The target is a recombinase from Sphingomonadaceae.

Target sequence: MPTAAVRRYWDWLPSVCVLCGGEAVIHHIMHVNYQRISKDDWLVAPLCPQHHNMGNDSVHALGGERPFLARHGVDLVHWSILNRHKYEIGR

Starting binder: QSKEERDEKLRKMIVEQVEEYLKNNPGVKESDLKEVAKIIFKLLKDQVPEYSDDDLLELVEAYAYALFEYMQQ

Modelled complex:
């Protein structure tokens, strides 16, 4: 269960897939070097079910954000950090 | 100190260092950012020994690119 602060941040984010613009869910960044780290509710990006985990080209099927970047040209780690920073500064 | 508190402290340290560097070095280009990340990594690594060098450097690098783009907006 996300905290109230995290829920406000998720509500502030675009509700559409970073890649295709379809209706999105929250994807927690898996980041290769964080393999033992619990999910970070602040390091997220919105992805539709196809690009999140259901398609052959999803971030889960491709094995993380680096392969996703290589496949689609979209850097989900960069996106998540940029938007966290925008939220903290400007809200 | 919880994991969440440590991670938030680290984020604030990285953001502070990256922002200060870019403010003080307005001639930095995107091609410079890997070297900038190494400089900042070296400043921080002894202050956060609980993070591996590889994890810290990769995270600092990711922040450098993201904050550089933010500066362009």
């Amino acid at each position: 269960m996300p905290t109230a602060a995290v829920r406000r941040y998720w509500d502030w984010l675009p509700s559409v897939c970073v890649l295709c613009g379809g209706e999105a869910v929250i994807h927690h960044i898996m980041h290769v070097n964080y393999q033992r780290i619990s999910k970070d509710d602040w390091l997220v990006a919105p992805l539709c079910p196809q690009h999140h985990n259901m398609g052959n080209d999803s971030v889960h099927a491709l094995g993380g954000e680096r392969p996703f970047l290589a496949r689609h040209g979209v850097d989900l780690v960069h996106w998540s950090i940029l938007n966290r920073h925008k939220y903290e500064i400007g809200r | 100190q919880s994991k969440e508190e440590r991670d938030e402290k680290l984020r604030k340290m990285i953001v502070e260092q990256v922002e200060e560097y870019l403010k003080n070095n307005p001639g930095v280009k995107e091609s410079d950012l890997k070297e900038v990340a190494k400089i900042i990594f070296k400043l921080l690594k002894d202050q956060v020994p609980e993070y591996s060098d590889d994890d810290l450097l990769e995270l600092v690098e990711a922040y450098a690119y993201a904050l550089f783009e933010y500066m362009q907006q």

All structures and effects on binding here are a model's predictions, not measurements.

In the binder's third helix, Tyr70 lies against target Leu82, His85, Lys86 and Ile89, while nearby Gln73 grazes Leu82 and Lys86. Is it true that Tyr70→Phe/Gln73→Met would impair recognition? Not true; predicted recognition stays steady, and the starting design remains the baseline. Phe70 keeps the same partners and Met73 rests on Lys86, suggesting that the tyrosine hydroxyl is dispensable.

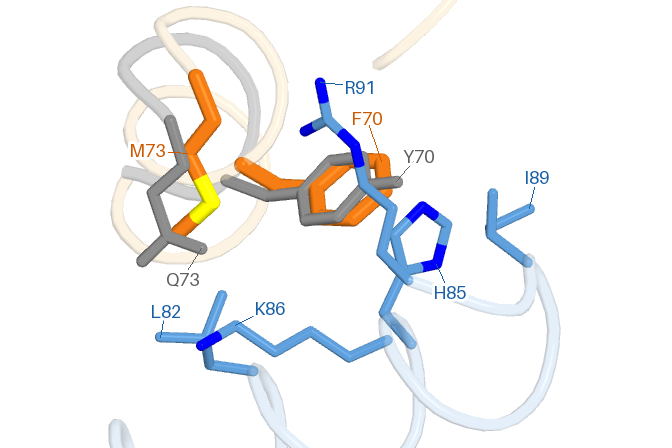
Tyr70→Phe/Gln73→Met by target Leu82, His85, Lys86 and Ile89, with old side chains gray, new ones orange and target residues blue. Only one of the repeated predictions is pictured each time, with dashes for its possible hydrogen bonds; only those that persist from model to model count as bonds in the text.

Binder Arg11, in the first helix, touches the like-charged target Arg84. Glu58, in the third, hydrogen-bonds to target His31 and forms a salt bridge with Arg66. Does Arg11→Tyr/Glu58→Val make the binder stick better? No, predicted binding is far worse. The binder shifts, with Tyr11 contacting target Arg84, His85 and Glu88, and Val58 meeting Val32 and Gln35. Losing the salt bridge may outweigh these gains.

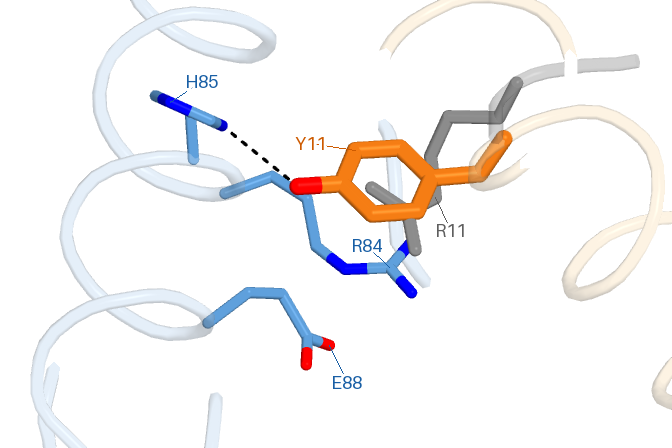
Arg11→Tyr by target Arg84, His85 and Glu88.

Is Glu58→Asn/Leu59→Met/Glu69→Gln bad news? Besides Glu58, it replaces Leu59, which has no steady partner, and Glu69, which hydrogen-bonds to target His78. Yes, modelled binding suffers badly. Asn58 bonds to target Asn33 and Met59 reaches Val32, but Gln69 only brushes His78. Removing both acids probably costs useful polar anchors.

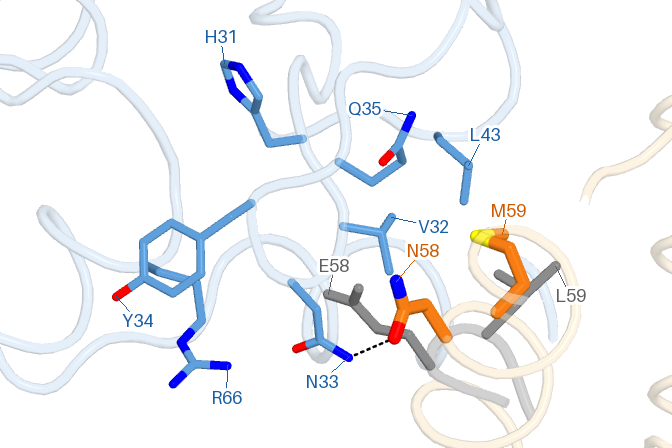
Glu58→Asn/Leu59→Met by target His31, Val32, Asn33 and Arg66.

Binder Arg11 touches target Arg84, while in the third helix Ala62 grazes target Val77 and Ile81, and Ala66 sits against Ile81 and Leu82. Would Arg11→Glu/Ala62→Lys/Ala66→Asn impair recognition? Yes, predicted recognition falls sharply, with no reliable placement of the binder. Larger polar side chains may fit poorly against this hydrophobic patch.

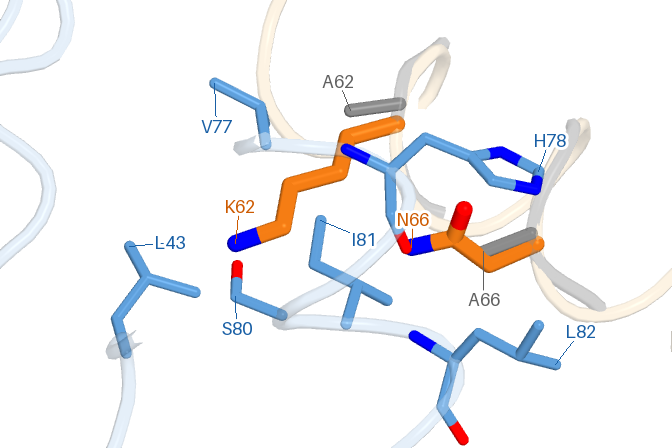
Ala62→Lys/Ala66→Asn, overlaid on the baseline pose, by target Val77, Ile81 and Leu82.

Does Asp54→Lys/Leu67→Tyr improve the grip, given that Asp54 has no steady contact and Leu67 leans on target His85? No, computed binding is much worse, and the arrangement becomes uncertain. Tyrosine could be too bulky here, though the charge reversal may also matter.

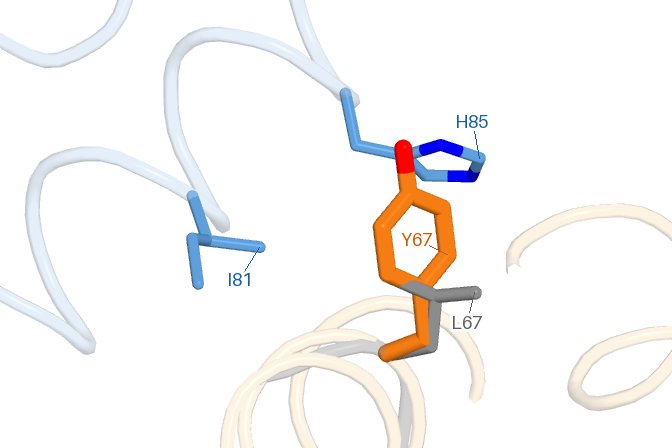
Leu67→Tyr, overlaid on the baseline pose, by target Ile81 and His85.

Binder Tyr63, Leu67 and Glu69 meet target Ile81, His85 and His78, respectively. Does Tyr63→Arg/Leu67→Phe/Glu69→Asp spell trouble? Yes, predicted binding drops steeply, leaving no trustworthy pose. Three contacts along one helix are altered together, so none can be singled out.

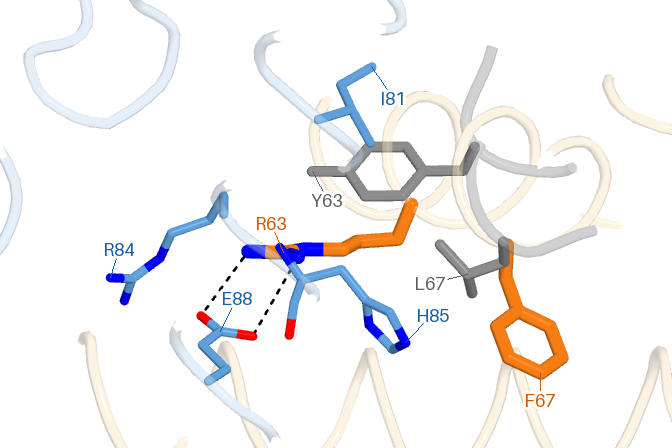
Tyr63→Arg/Leu67→Phe by target Ile81, Arg84 and His85.

Lys3 and Asp7, in the binder's first helix, have no steady partners, and Tyr65 only skims target His78. Is it true that Lys3→Glu/Asp7→Asn/Tyr65→Gly would impair recognition? Not true; predicted recognition improves, and this candidate becomes the baseline. Glu3 hydrogen-bonds to target Ser38, Asn7 grazes Asp40, and Gly65 stays marginal, while binder Glu58 loses its packing against target His31. The new bond may help, as may removing an acid near Asp40, but no change is tested alone.

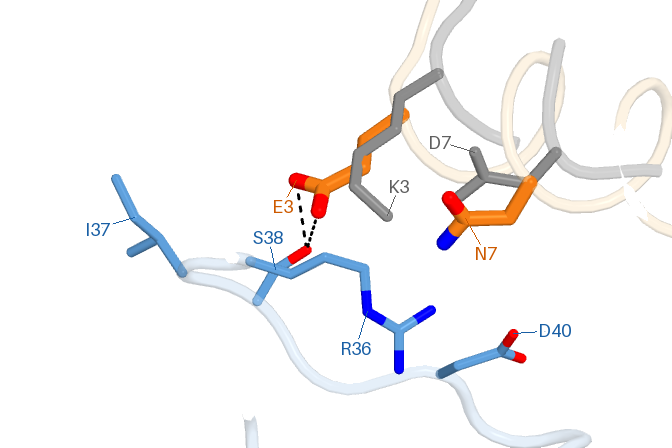
Lys3→Glu/Asp7→Asn by target Arg36, Ile37, Ser38 and Asp40.

Does Glu3→Asp/Asn7→Ala/Asp55→Lys make the binder stick better? It alters those contacts with target Ser38 and Asp40, plus the third helix's Asp55, which rests on target Asn33 and Tyr34. No, modelled binding is far worse, and the pose is unresolved. A shorter acid might miss Ser38, and lysine may be unwelcome near target Arg36.

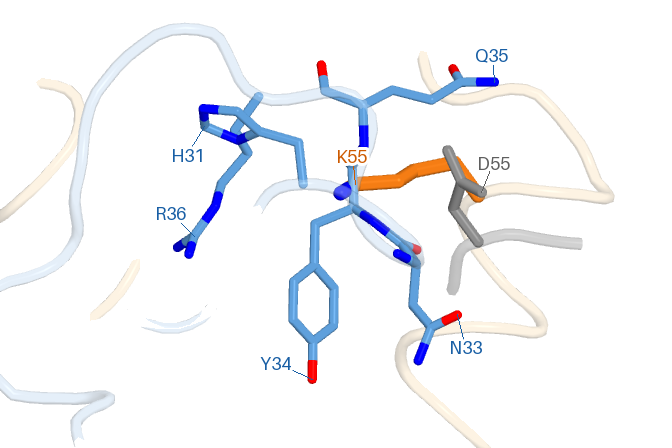
Asp55→Lys, overlaid on the baseline pose, by target Asn33, Tyr34 and Arg36.

With binder Glu3 bonded to target Ser38, Tyr63 on Ile81 and Leu67 on His85, is Glu3→Ala/Tyr63→Trp/Leu67→Asn bad news? Yes, it is predicted to hurt greatly, and no dependable complex emerges. Alanine cannot make the side-chain bond, and the other changes may spoil the hydrophobic fit.

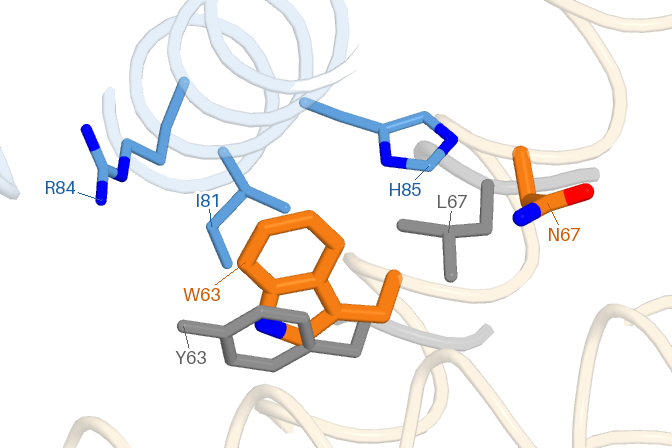
Tyr63→Trp/Leu67→Asn by target Ile81, Arg84 and His85.

Binder Asn7 grazes target Asp40, Leu67 touches His85, and Glu69 now contacts both His78 and Leu82. Would Asn7→Leu/Leu67→Val/Glu69→Asp weaken recognition? Yes, severely in the prediction, which cannot place the binder with confidence. Valine and aspartate keep the original chemistry but are shorter, so reach may matter.

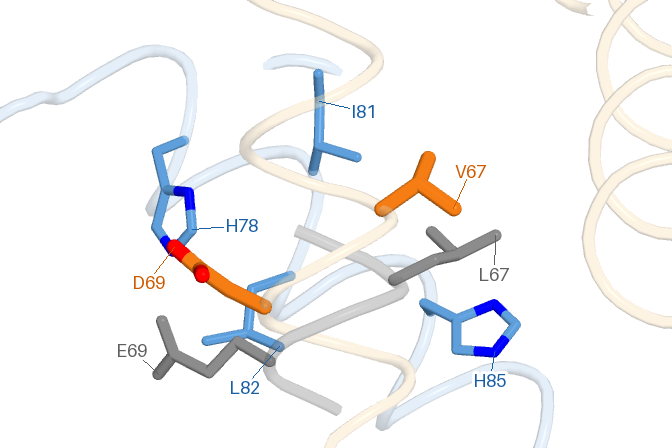
Leu67→Val/Glu69→Asp, overlaid on the baseline pose, by target His78, Leu82 and His85.

Binder Glu3 bonds to target Ser38, and Glu58 pairs with Arg66. Does Glu3→Gln/Glu58→Asp tighten binding? No, predicted binding is far worse. Gln3 touches Ser38 without the hydrogen bond, while Asp58 keeps the salt bridge and meets target His31. The lost bond may contribute, but these contacts hardly explain so large a drop.

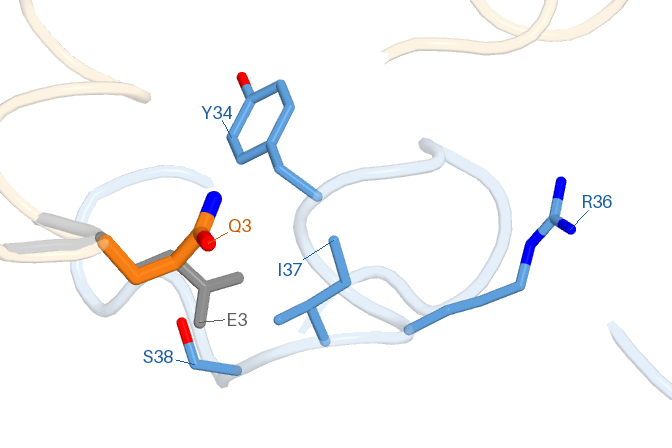
Glu3→Gln by target Arg36, Ile37 and Ser38.

Is Glu3→Lys/Asn7→Gln/Val15→Thr bad for binding? These first-helix residues bond to target Ser38, graze Asp40 and skim His85, respectively. Yes, computed binding is worse. Lys3 barely reaches Ser38 and Thr15 stays marginal, while Gln7 bonds to target Ser38 and the Lys39 backbone. Binder Arg11 switches from target Arg84 to Asp40 and Trp42, and binder Glu8 loses its salt bridge to Arg84. The rearrangement seems to cost more than it gains.

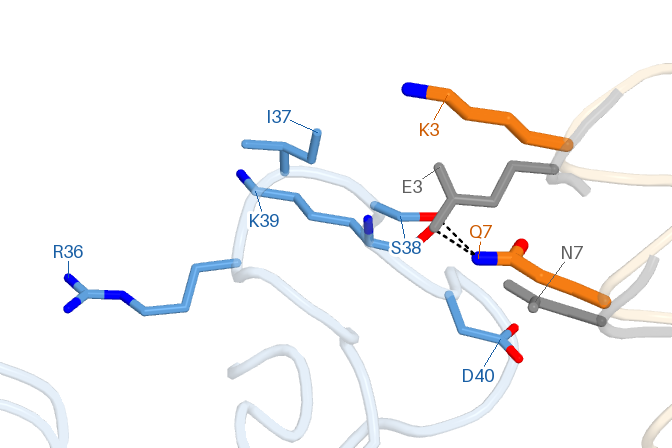
Glu3→Lys/Asn7→Gln by target Ser38, Lys39 and Asp40.

Binder Glu58 pairs with target Arg66, and Ala66 nestles against target Ile81 and Leu82. Is it true that Glu58→Asp/Ala66→Asp would impair recognition? True; predicted recognition is much poorer, with no credible pose. Burying a charge against hydrophobic residues is probably costly, although Asp58 also appears in an earlier weak candidate.

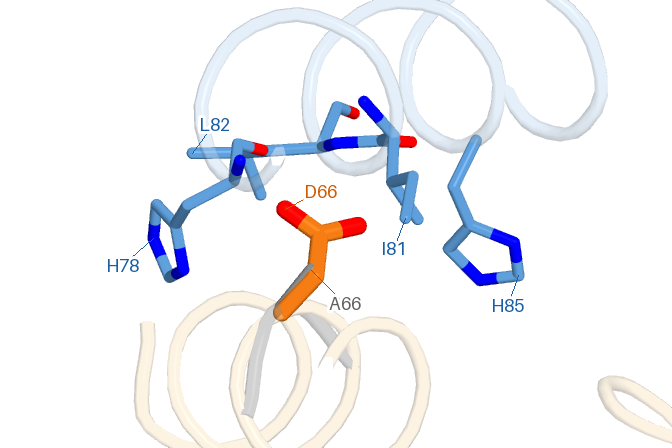
Ala66→Asp, overlaid on the baseline pose, by target Ile81 and Leu82.

Binder Leu59 now rests on target Tyr34, and Ala62 lightly touches Val77 and Ile81. Does Leu59→Glu/Ala62→Met help the binder stick? No, modelled binding is far worse and the placement is unreliable. Glutamate may suit the aromatic ring poorly, and methionine may lack room.

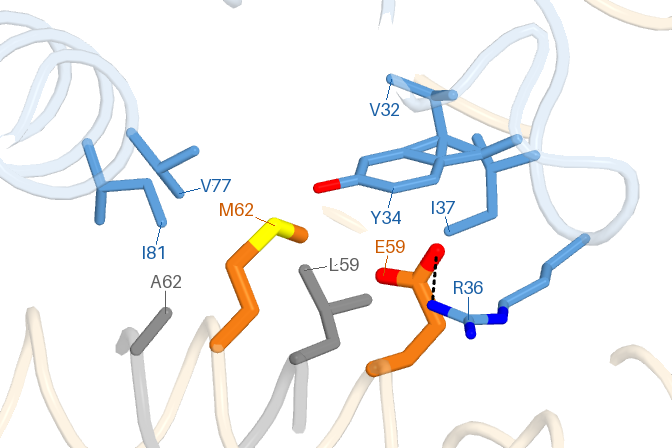
Leu59→Glu/Ala62→Met by target Tyr34, Val77 and Ile81.

Does Glu3→Asn/Glu4→Asp/Tyr63→Ile spell trouble, when these residues bond to target Ser38, brush Trp42 and lie on Ile81, respectively? Yes, predicted binding suffers heavily, and no clear pose forms. Shortening Glu3 or removing the ring of Tyr63 could each be responsible.

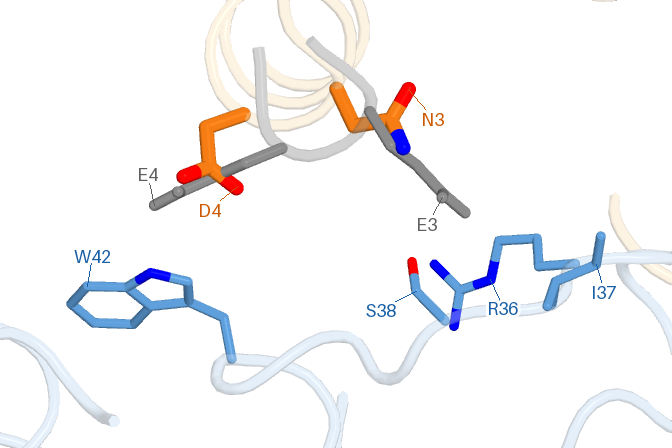
Glu3→Asn/Glu4→Asp, overlaid on the baseline pose, by target Ser38 and Trp42.

Binder Arg11 still sits against the positive target Arg84, and Tyr70 covers Leu82, His85, Lys86 and Ile89. Would Arg11→His/Tyr70→Phe impair recognition? No, predicted recognition improves, making this candidate the baseline. His11 packs against and hydrogen-bonds to both target Arg84 and Glu88. Phe70 adds target Arg91 to its partners, and binder Tyr51 settles on target Tyr34. Histidine plausibly swaps repulsion for hydrogen bonds, and the earlier neutral candidate with Phe70 points toward His11 without isolating it.

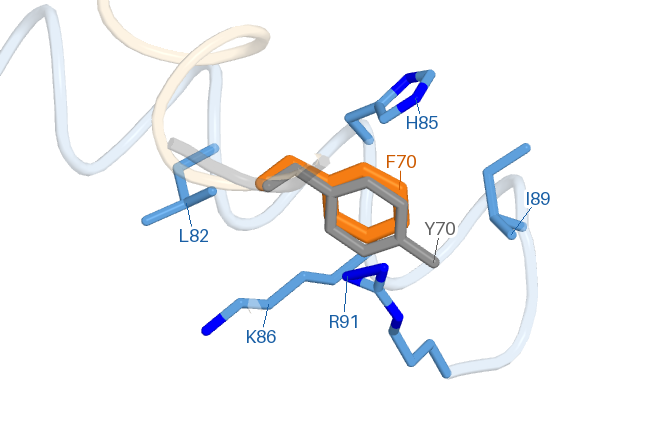
Tyr70→Phe by target Leu82, His85, Lys86, Ile89 and Arg91.

Binder Val15 skims target His85, Asp55 rests on Asn33, and Met71 has no steady partner. Does Val15→Gln/Asp55→Ser/Met71→Phe strengthen binding? No, computed binding is much worse, with the pose in doubt. These modest contacts leave the cause unclear.

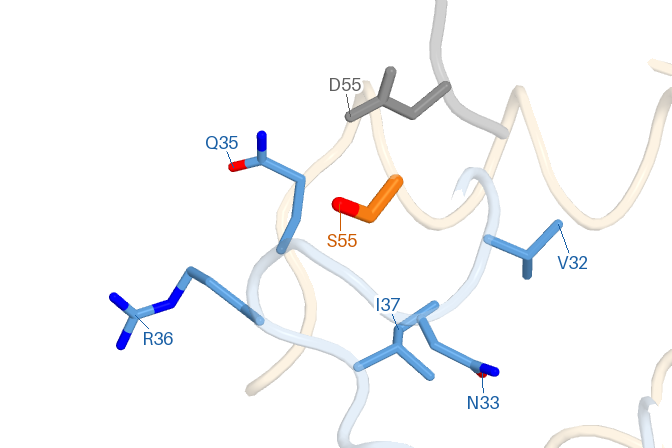
Asp55→Ser by target Val32, Asn33 and Arg36.

Is Ala66→Thr/Leu67→Ser bad news, with Ala66 against target Ile81 and Leu82, and Leu67 against His85? Yes, predicted binding falls a long way, and the binder finds no convincing position. Threonine may crowd a tight spot, while serine gives up nonpolar surface.

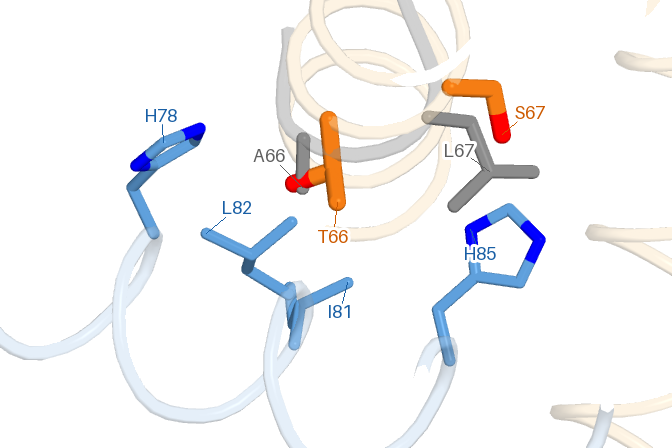
Ala66→Thr/Leu67→Ser, overlaid on the baseline pose, by target Ile81, Leu82 and His85.

Binder Tyr63 and Ala66 cover target Ile81 and Leu82, and Phe70 spans the patch from Leu82 to Arg91. Is it true that Tyr63→His/Ala66→Ser/Phe70→Val would impair recognition? True; modelled recognition is far poorer, without a reliable pose. Smaller or more polar residues probably cover this surface less well.

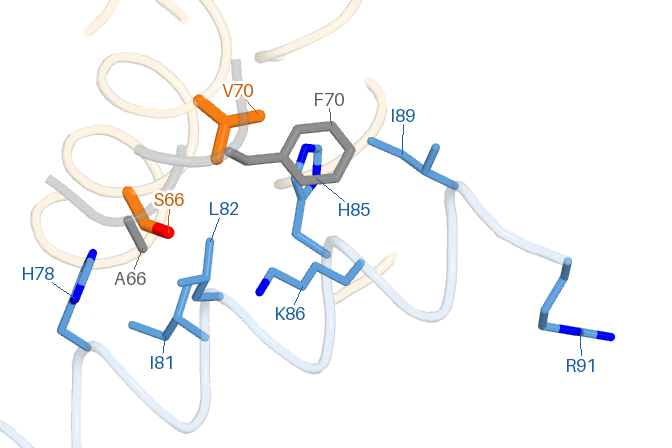
Ala66→Ser/Phe70→Val by target Ile81, Leu82, His85 and Ile89.

The best design carries Lys3→Glu/Asp7→Asn/Arg11→His/Tyr65→Gly/Tyr70→Phe. It is predicted to bind far better than the start, with a confidently modelled interface.

Final binder: QSEEERNEKLHKMIVEQVEEYLKNNPGVKESDLKEVAKIIFKLLKDQVPEYSDDDLLELVEAYAGALFEFMQQ

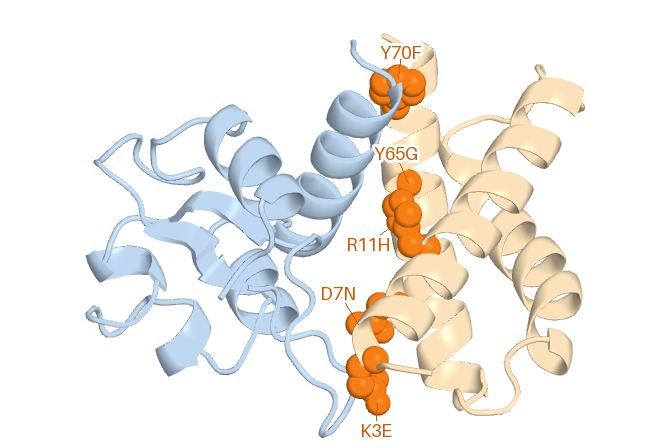
The final complex, with the target pale blue, the binder pale orange and side chains that differ from the start as orange spheres.

The predictions favor a binder whose third helix lays a mostly hydrophobic face on the target: Tyr63 on Ile81, a small Ala66 against Ile81 and Leu82, Leu67 on His85, and an aromatic ring at 70 over Leu82, His85, Lys86 and Ile89. Binder glutamates flank this face, Glu58 pairing with target Arg66 and Glu69 bonding to His78. Binder Tyr51 and Leu59 rest on target Tyr34, and Asp55 on Asn33.

In the first helix, the predictions favor His11 bridging target Arg84 and Glu88, and Glu3 by the target's loop, where it finally rests on Ile37. Binder Glu19 keeps a hydrogen bond to target His85. They disfavor enlarging binder Ala62 or Ala66, replacing Tyr63 or Leu67, and shortening or neutralizing Glu3, Glu58 or Glu69. Since every candidate combines changes, these single-position preferences remain inferences.